Tuning a helical minibinder against a nuclease A inhibitor-like protein

The target is a nuclease A inhibitor-like protein from Oscillatoriales, possibly just one domain of it: MTQSITEELANLTQDLLWMSEADYPWEVVSYDCSNVTPENLLEQSNLPSDTLIKTVTIERFFAPALREQSWHNEEERATRNRFQQLFNFLNEQLNDLIVYRFGEVEIDVYVLGTVEDKTVGLKTTLVET

The starting design is an 84-residue minibinder: NMSEKEIRDREDAALTVELSEEALDVIEYMEKAGMISSELAEKLRGKVADILKELREGGSPKEALKKIKKIHWRLDVLAEEAKN

The predicted pose of the binder on its target:
């Protein structure tokens, strides 16, 4: 059920921030087709046609967020646990998971999977200088 | 005779220095291994140096610690990218 998946993604990501040089919220995204391409996303976003596009597996993308560190405080351990819950939900509920990164320095990130001939997932922006 | 705040500030400052030293070691390793460019390595070393400078000049140990943790996060991302 796509509606319940998008509602749960919103719940899982409420006030959850990907750690980068600037903090942006996650946005839940949904598309009425199962074959969303990075080229489609680029055109929809009005980004320059020569924007750098990188494809990353969900495992590689989430690895830094799931890593345990001996110096984590209680809040940081809780954040790691929230990312673990999100990662598990995505893998359990969606098929063909993939991550697209658009641009450099200010990077638009889409975490996408398919369900019932639709594409659903998450979008954020991060800053890497 | 130190207050609780002073104790926490000293602990945060000490950890900031420890994590900064570890970050510099990782940056050097990644540069020599070809995982990051020399240009990026110099930028990252500059960011670590700025954090330590702010701390020495009386800046907040809590904020400096937050900043160096973000550097460690970035190094983890770069290490994952280098695996391709």
């Amino acid at each position: 059920m796509t509606q319940s998946i998008t509602e749960e993604l919103a719940n899982l990501t409420q006030d959850l921030l990907w750690m980068s040089e600037a903090d942006y919220p996650w946005e839940v995204v949904s598309y009425d087709c199962s074959n969303v391409t990075p080229e489609n996303l680029l055109e929809q976003s009005n980004l320059p046609s020569d924007t750098l596009i990188k494809t990353v597996t969900i495992e590689r993308f989430f690895a830094p967020a799931l890593r345990e560190q001996s110096w984590h405080n209680e809040e940081e351990r809780a954040t790691r646990n929230r990312f673990q819950q999100l990662f598990n939900f995505l893998n359990e509920q969606l098929n063909d998971l993939i991550v697209y990164r658009f641009g450099e320095v200010e990077i638009d990130v889409y975490v996408l999977g398919t369900v019932e001939d639709k594409t659903v997932g998450l979008k954020t922006t991060l800053v890497e200088t | 005779n130190m207050s609780e705040k002073e104790i926490r500030d000293r602990e945060d400052a000490a950890l900031t220095v420890e994590l900064s030293e570890e970050a510099l070691d990782v940056i050097e390793y990644m540069e020599k291994a070809g995982m990051i460019s020399s240009e990026l390595a110099e930028k990252l070393r500059g960011k670590v140096a700025d954090i330590l400078k702010e701390l020495r000049e009386g800046g907040s140990p809590k904020e400096a610690l937050k900043k160096i943790k973000k550097i460690h996060w970035r190094l983890d991302v770069l290490a994952e990218e280098a695996k391709n």

The binder meets the target mostly through its third helix. There, Trp73 rests against the target's Trp18, Met19, Pro64 and Ala65, while Lys69, Asp76 and Glu81 form salt bridges with the target's Glu76, Arg67 and Arg101. From the first helix, Leu15 and Leu19 lean on the target's Trp71, and from the second, Lys47 pairs with the target's Glu21.

All structures and outcomes here are computed from models of the interface, not measured. Each variant is built on and compared with the template, the best design up to that point.

1. What does E80Y do? The binder's Glu80, in helix 3, lies against the target's Ala63 and Pro64. The calculation disfavors the mutation. Tyrosine keeps those contacts, but the binder's Lys83 loses touch with the target's Arg60. With the target's Arg60 and Arg67 nearby, an acid may suit this spot better than a neutral ring.

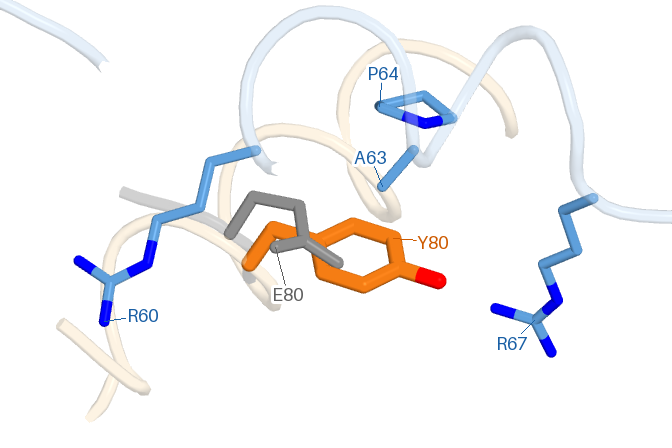
E80Y beside the target's Arg60, Ala63, Pro64 and Arg67, with the old side chain gray, the new one orange and the target blue. Throughout, dashed lines are the polar contacts of just the one model drawn; a bond that most other predictions lack is treated as absent in the text.

2. How do V77T and N84Q fare together? Val77 sits against the target's Pro64, and Asn84, at the binder's tip, only grazes the target's Arg60. This variant is a better predicted binder and becomes the template. Thr77 makes little contact, but the longer Gln84 settles against Arg60, and the binder's Glu80 gains a salt bridge to that arginine. Closer engagement of Arg60 may explain the gain, though neither mutation can be credited alone.

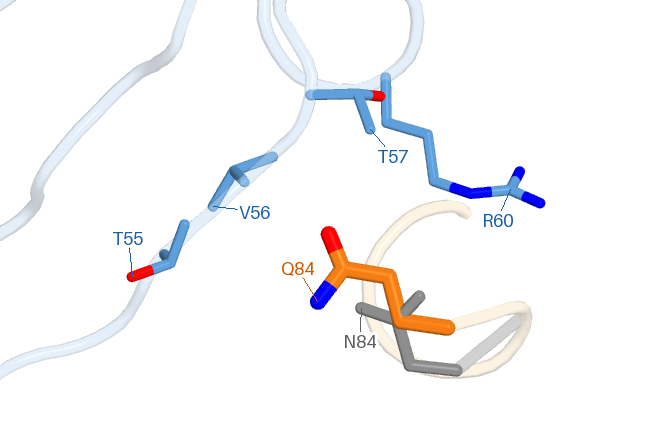
N84Q with the target's Thr55, Val56, Thr57 and Arg60.

3. What about D76P with T77K? The binder's Asp76 touches the target's Pro64 and pairs with its Arg67, while Thr77 skims the target's Pro64 and Glu128. The pair is predicted to weaken binding sharply. Lys77 gains a salt bridge to Glu128, but the bridge to Arg67 disappears, as does Glu80's to Arg60. Proline also lacks the backbone hydrogen a helix needs, so it is a plausible culprit, though not an isolated one.

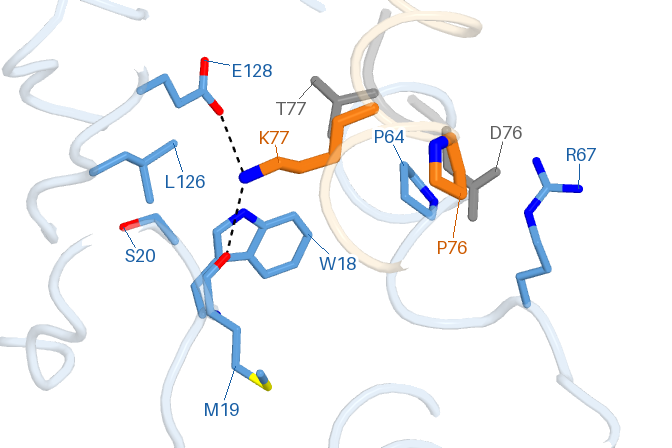
D76P and T77K near the target's Trp18, Met19, Ser20, Pro64, Arg67 and Glu128.

4. How does helix 1 respond to L15N and L19F? Both leucines rest on the target's Trp71. The result is a poorer predicted binder. Phe19 still meets the tryptophan, but Asn15 has no lasting contact with the target. A short polar side chain probably covers this ring poorly, although the bulkier Phe19 could share the blame.

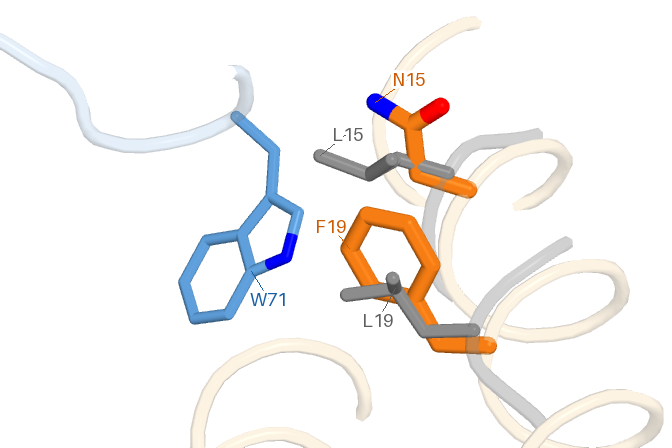
L15N and L19F beside the target's Trp71.

5. And L15F alone? This puts an aromatic ring in place of one leucine touching the target's Trp71. It is expected to hurt. Phe15 still contacts Trp71, so the contacts don't explain the drop. The rigid ring may simply fit less comfortably.

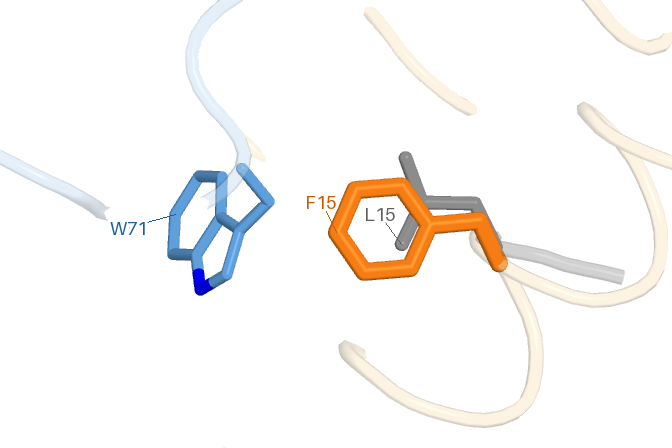
L15F next to the target's Trp71.

6. What happens with W73F? The binder's Trp73 occupies the hydrophobic patch formed by the target's Trp18, Met19, Pro64 and Ala65. The calculation favors this mutation, and it joins the template. Phenylalanine reaches the same residues, while the binder's His72 and Glu80 regain contact with the target's Trp71 and Pro64, respectively. A smaller ring may let the helix seat more snugly.

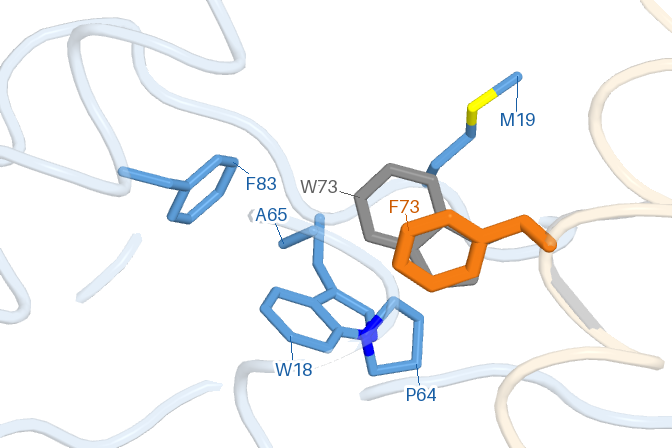
W73F among the target's Trp18, Met19, Pro64, Ala65 and Phe83.

7. Do K43Q and K83M make a difference? Lys43, in helix 2, just brushes the target's Thr129, and Lys83 lies against the target's Arg60, positive charge beside positive charge. The pair is predicted to be harmless but no help, so the template stays. Gln43 remains peripheral, and position 83 now makes a backbone hydrogen bond to Arg60. Removing the like charge apparently buys little at this edge.

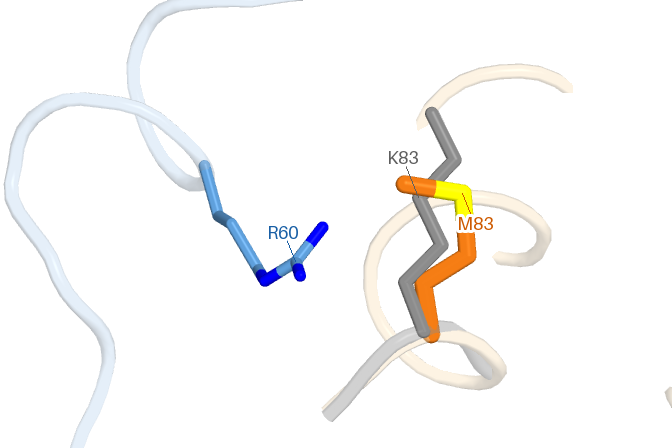
K83M beside the target's Arg60.

8. What if the mutation is K83R? This keeps a positive charge where the binder's lysine meets the target's Arg60. Predicted binding hardly moves. The backbone hydrogen bond appears again, and Glu80 loses its salt bridge to Arg60. Position 83 seems tolerant of different long side chains.

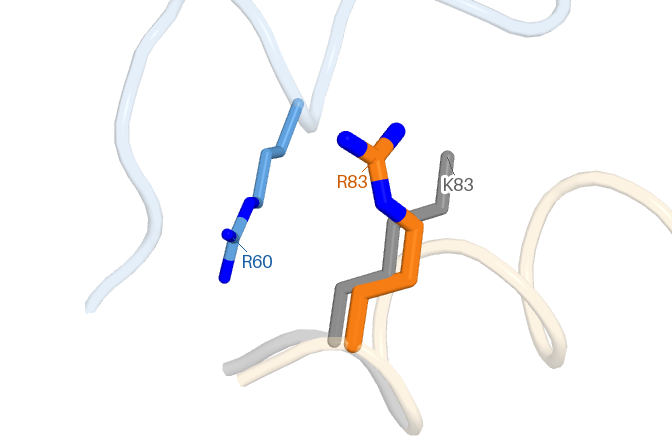
K83R beside the target's Arg60.

9. Where do L15M and E81Q lead? The binder's Leu15 touches the target's Trp71, and Glu81 pairs with the target's Arg101 while sitting near its negatively charged Glu128. The calculation has no real preference. Met15 only grazes Trp71, and Gln81 only grazes Arg101. Losing an attraction and a repulsion together may balance out at position 81, though the two mutations could also mask each other.

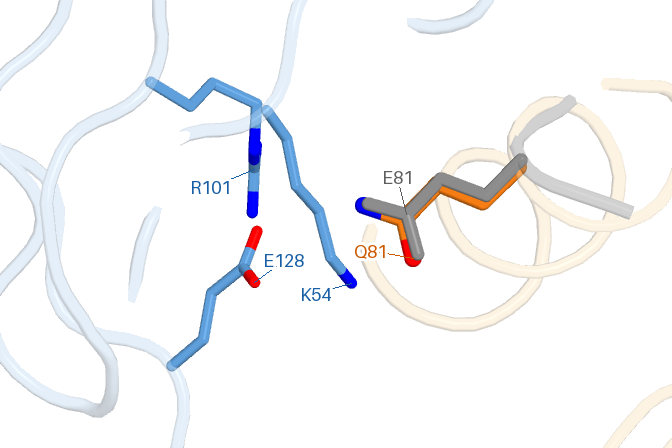
E81Q with the target's Lys54, Arg101 and Glu128.

10. How about T77K with Q84D? The binder's Thr77 lightly touches the target's Pro64 and Glu128, and Gln84 rests on its Arg60. The combination is predicted to be harmful. Lys77 pairs with Glu128 and Asp84 with Arg60, but the lysine also comes close to the target's positive Arg101. Both variants containing Lys77 fall behind, which casts suspicion on it, though it is never tested alone.

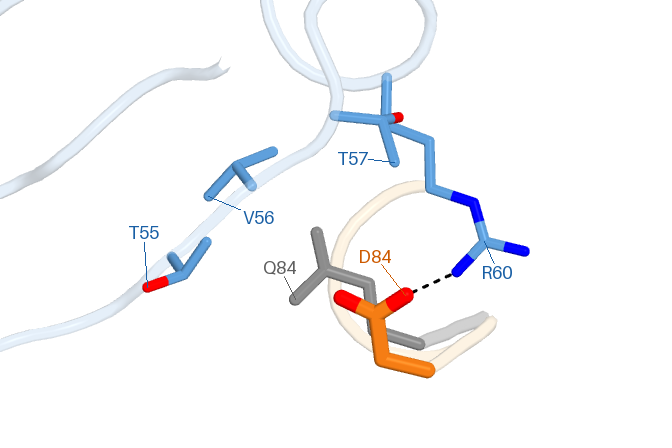
Q84D with the target's Thr55, Val56, Thr57 and Arg60.

11. What does F73Y change? It adds a hydroxyl to the binder ring lying on the target's Trp18, Met19, Pro64 and Ala65. The variant is about as good a predicted binder as the template. Tyr73 keeps Met19 but leaves the rest of the patch, instead touching the target's Trp71 and hydrogen bonding to the target's His72. These new contacts may compensate for the lost ones.

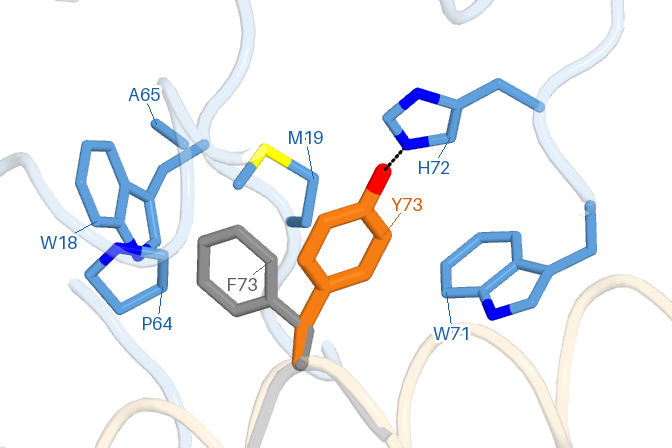
F73Y among the target's Trp18, Met19, Pro64, Ala65, Trp71 and His72.

12. Does E81D matter? It shortens the binder acid that pairs with the target's Arg101 near Glu128. This is expected neither to help nor to hurt. Asp81 makes no consistent contact with the target, again suggesting that the salt bridge and the neighboring repulsion add up to little.

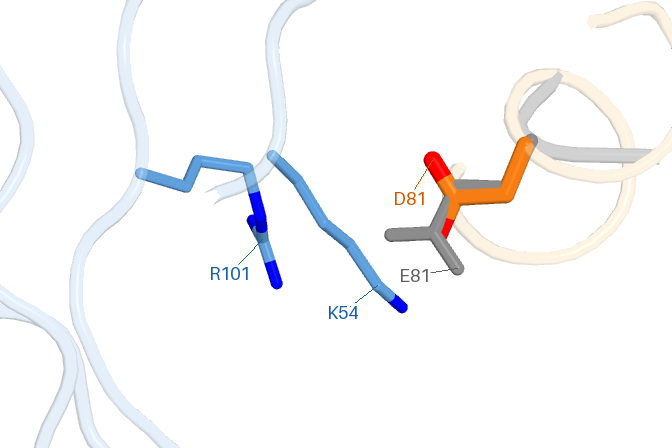
E81D near the target's Lys54 and Arg101.

13. What comes of K69W with F73V? The binder's Lys69 touches the target's Trp71 and pairs with its Glu76, while Phe73 covers the hydrophobic patch. The calculation strongly disfavors this variant. Trp69 spreads over the target's Met19, Trp71, Glu76 and Thr79 but cannot form the salt bridge, and Val73 retains only Met19. Uncovering the patch and losing the charge pair could both contribute.

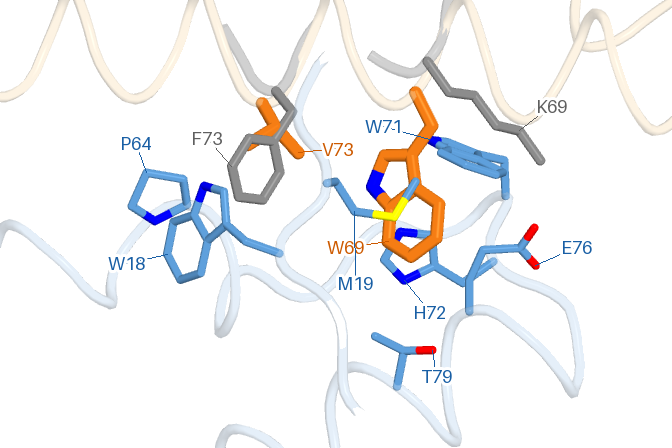
K69W and F73V with the target's Trp18, Met19, Pro64, Trp71, His72, Glu76 and Thr79.

14. Does E4P have an effect? The binder's Glu4 sits near the start of helix 1, with no stable target contact. Predicted binding is essentially unchanged. Pro4 also stays clear of the target, and proline is generally easier to accommodate in a helix's first turn than in its middle.

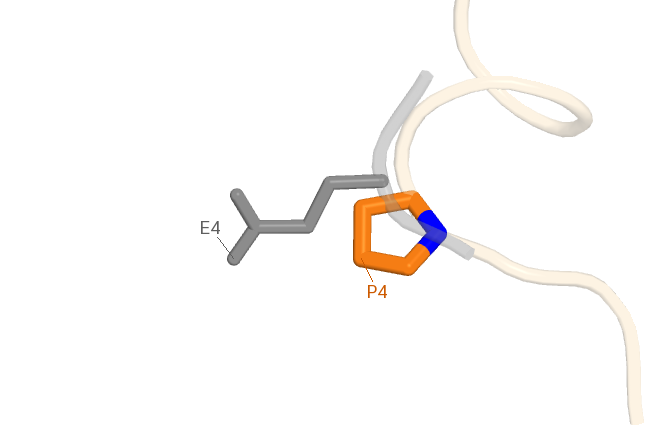
E4P, with no target residue close enough to draw.

15. What if E4P is combined with I7R? Neither Glu4 nor Ile7 of the binder holds a contact with the target. The calculation rates this variant level with the template. Neither replacement engages the target, which probably explains the indifference.

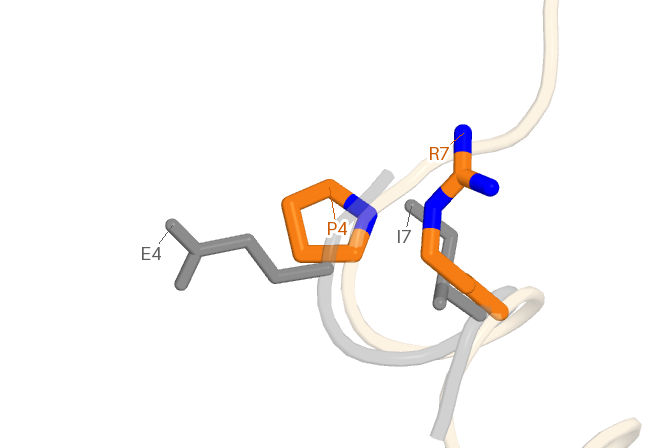
E4P and I7R, with no target residue close enough to draw.

16. How does K70R fare? The binder's Lys70 lies against the target's Met19 and hydrogen bonds to the backbone of its Ser20. The swap is predicted to be neutral. Arginine keeps the hydrogen bond and trades the Met19 contact for a salt bridge with the target's Asp23, apparently an even exchange.

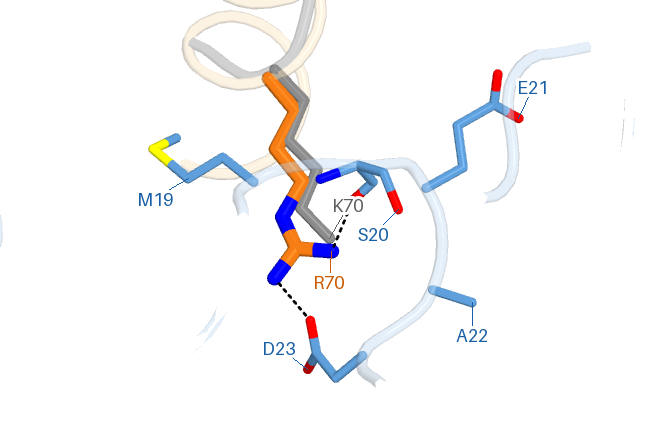
K70R beside the target's Met19, Ser20, Glu21, Ala22 and Asp23.

The best design overall carries W73F, V77T and N84Q. It is a far better predicted binder than the starting design, and its interface is modelled with confidence.

Final sequence: NMSEKEIRDREDAALTVELSEEALDVIEYMEKAGMISSELAEKLRGKVADILKELREGGSPKEALKKIKKIHFRLDTLAEEAKQ

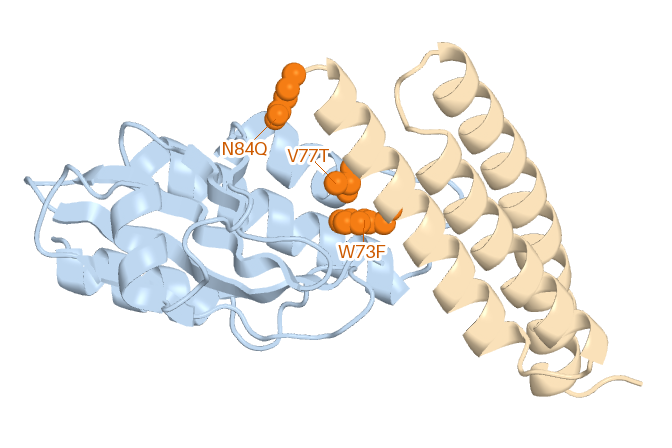
The final complex, with the target pale blue, the binder pale orange and the side chains that differ from the start as orange spheres.

What does this target want from a binder? The predictions favor an aromatic ring at binder position 73, over the target's Trp18, Met19, Pro64 and Ala65: phenylalanine beats tryptophan, and tyrosine does about as well as phenylalanine. They also favor keeping leucines at 15 and 19 against the target's Trp71, and Thr77 together with Gln84, the latter reaching the target's Arg60.

Around that core, the favored design matches charges, with Asp76 and Glu80 facing the target's Arg67 and Arg60, Lys69 facing its Glu76, and lysine or arginine at 70 reaching its Ser20 backbone. Binder positions 4, 7, 43, 81 and 83 tolerate the changes tried.

The predictions argue against Tyr80 and Phe15. Pro76, Lys77, Asp84, Asn15, Phe19, Trp69 and Val73 also call for caution, although each appears only in a disfavored pair. A new salt bridge or a larger side chain does not by itself make a better predicted binder.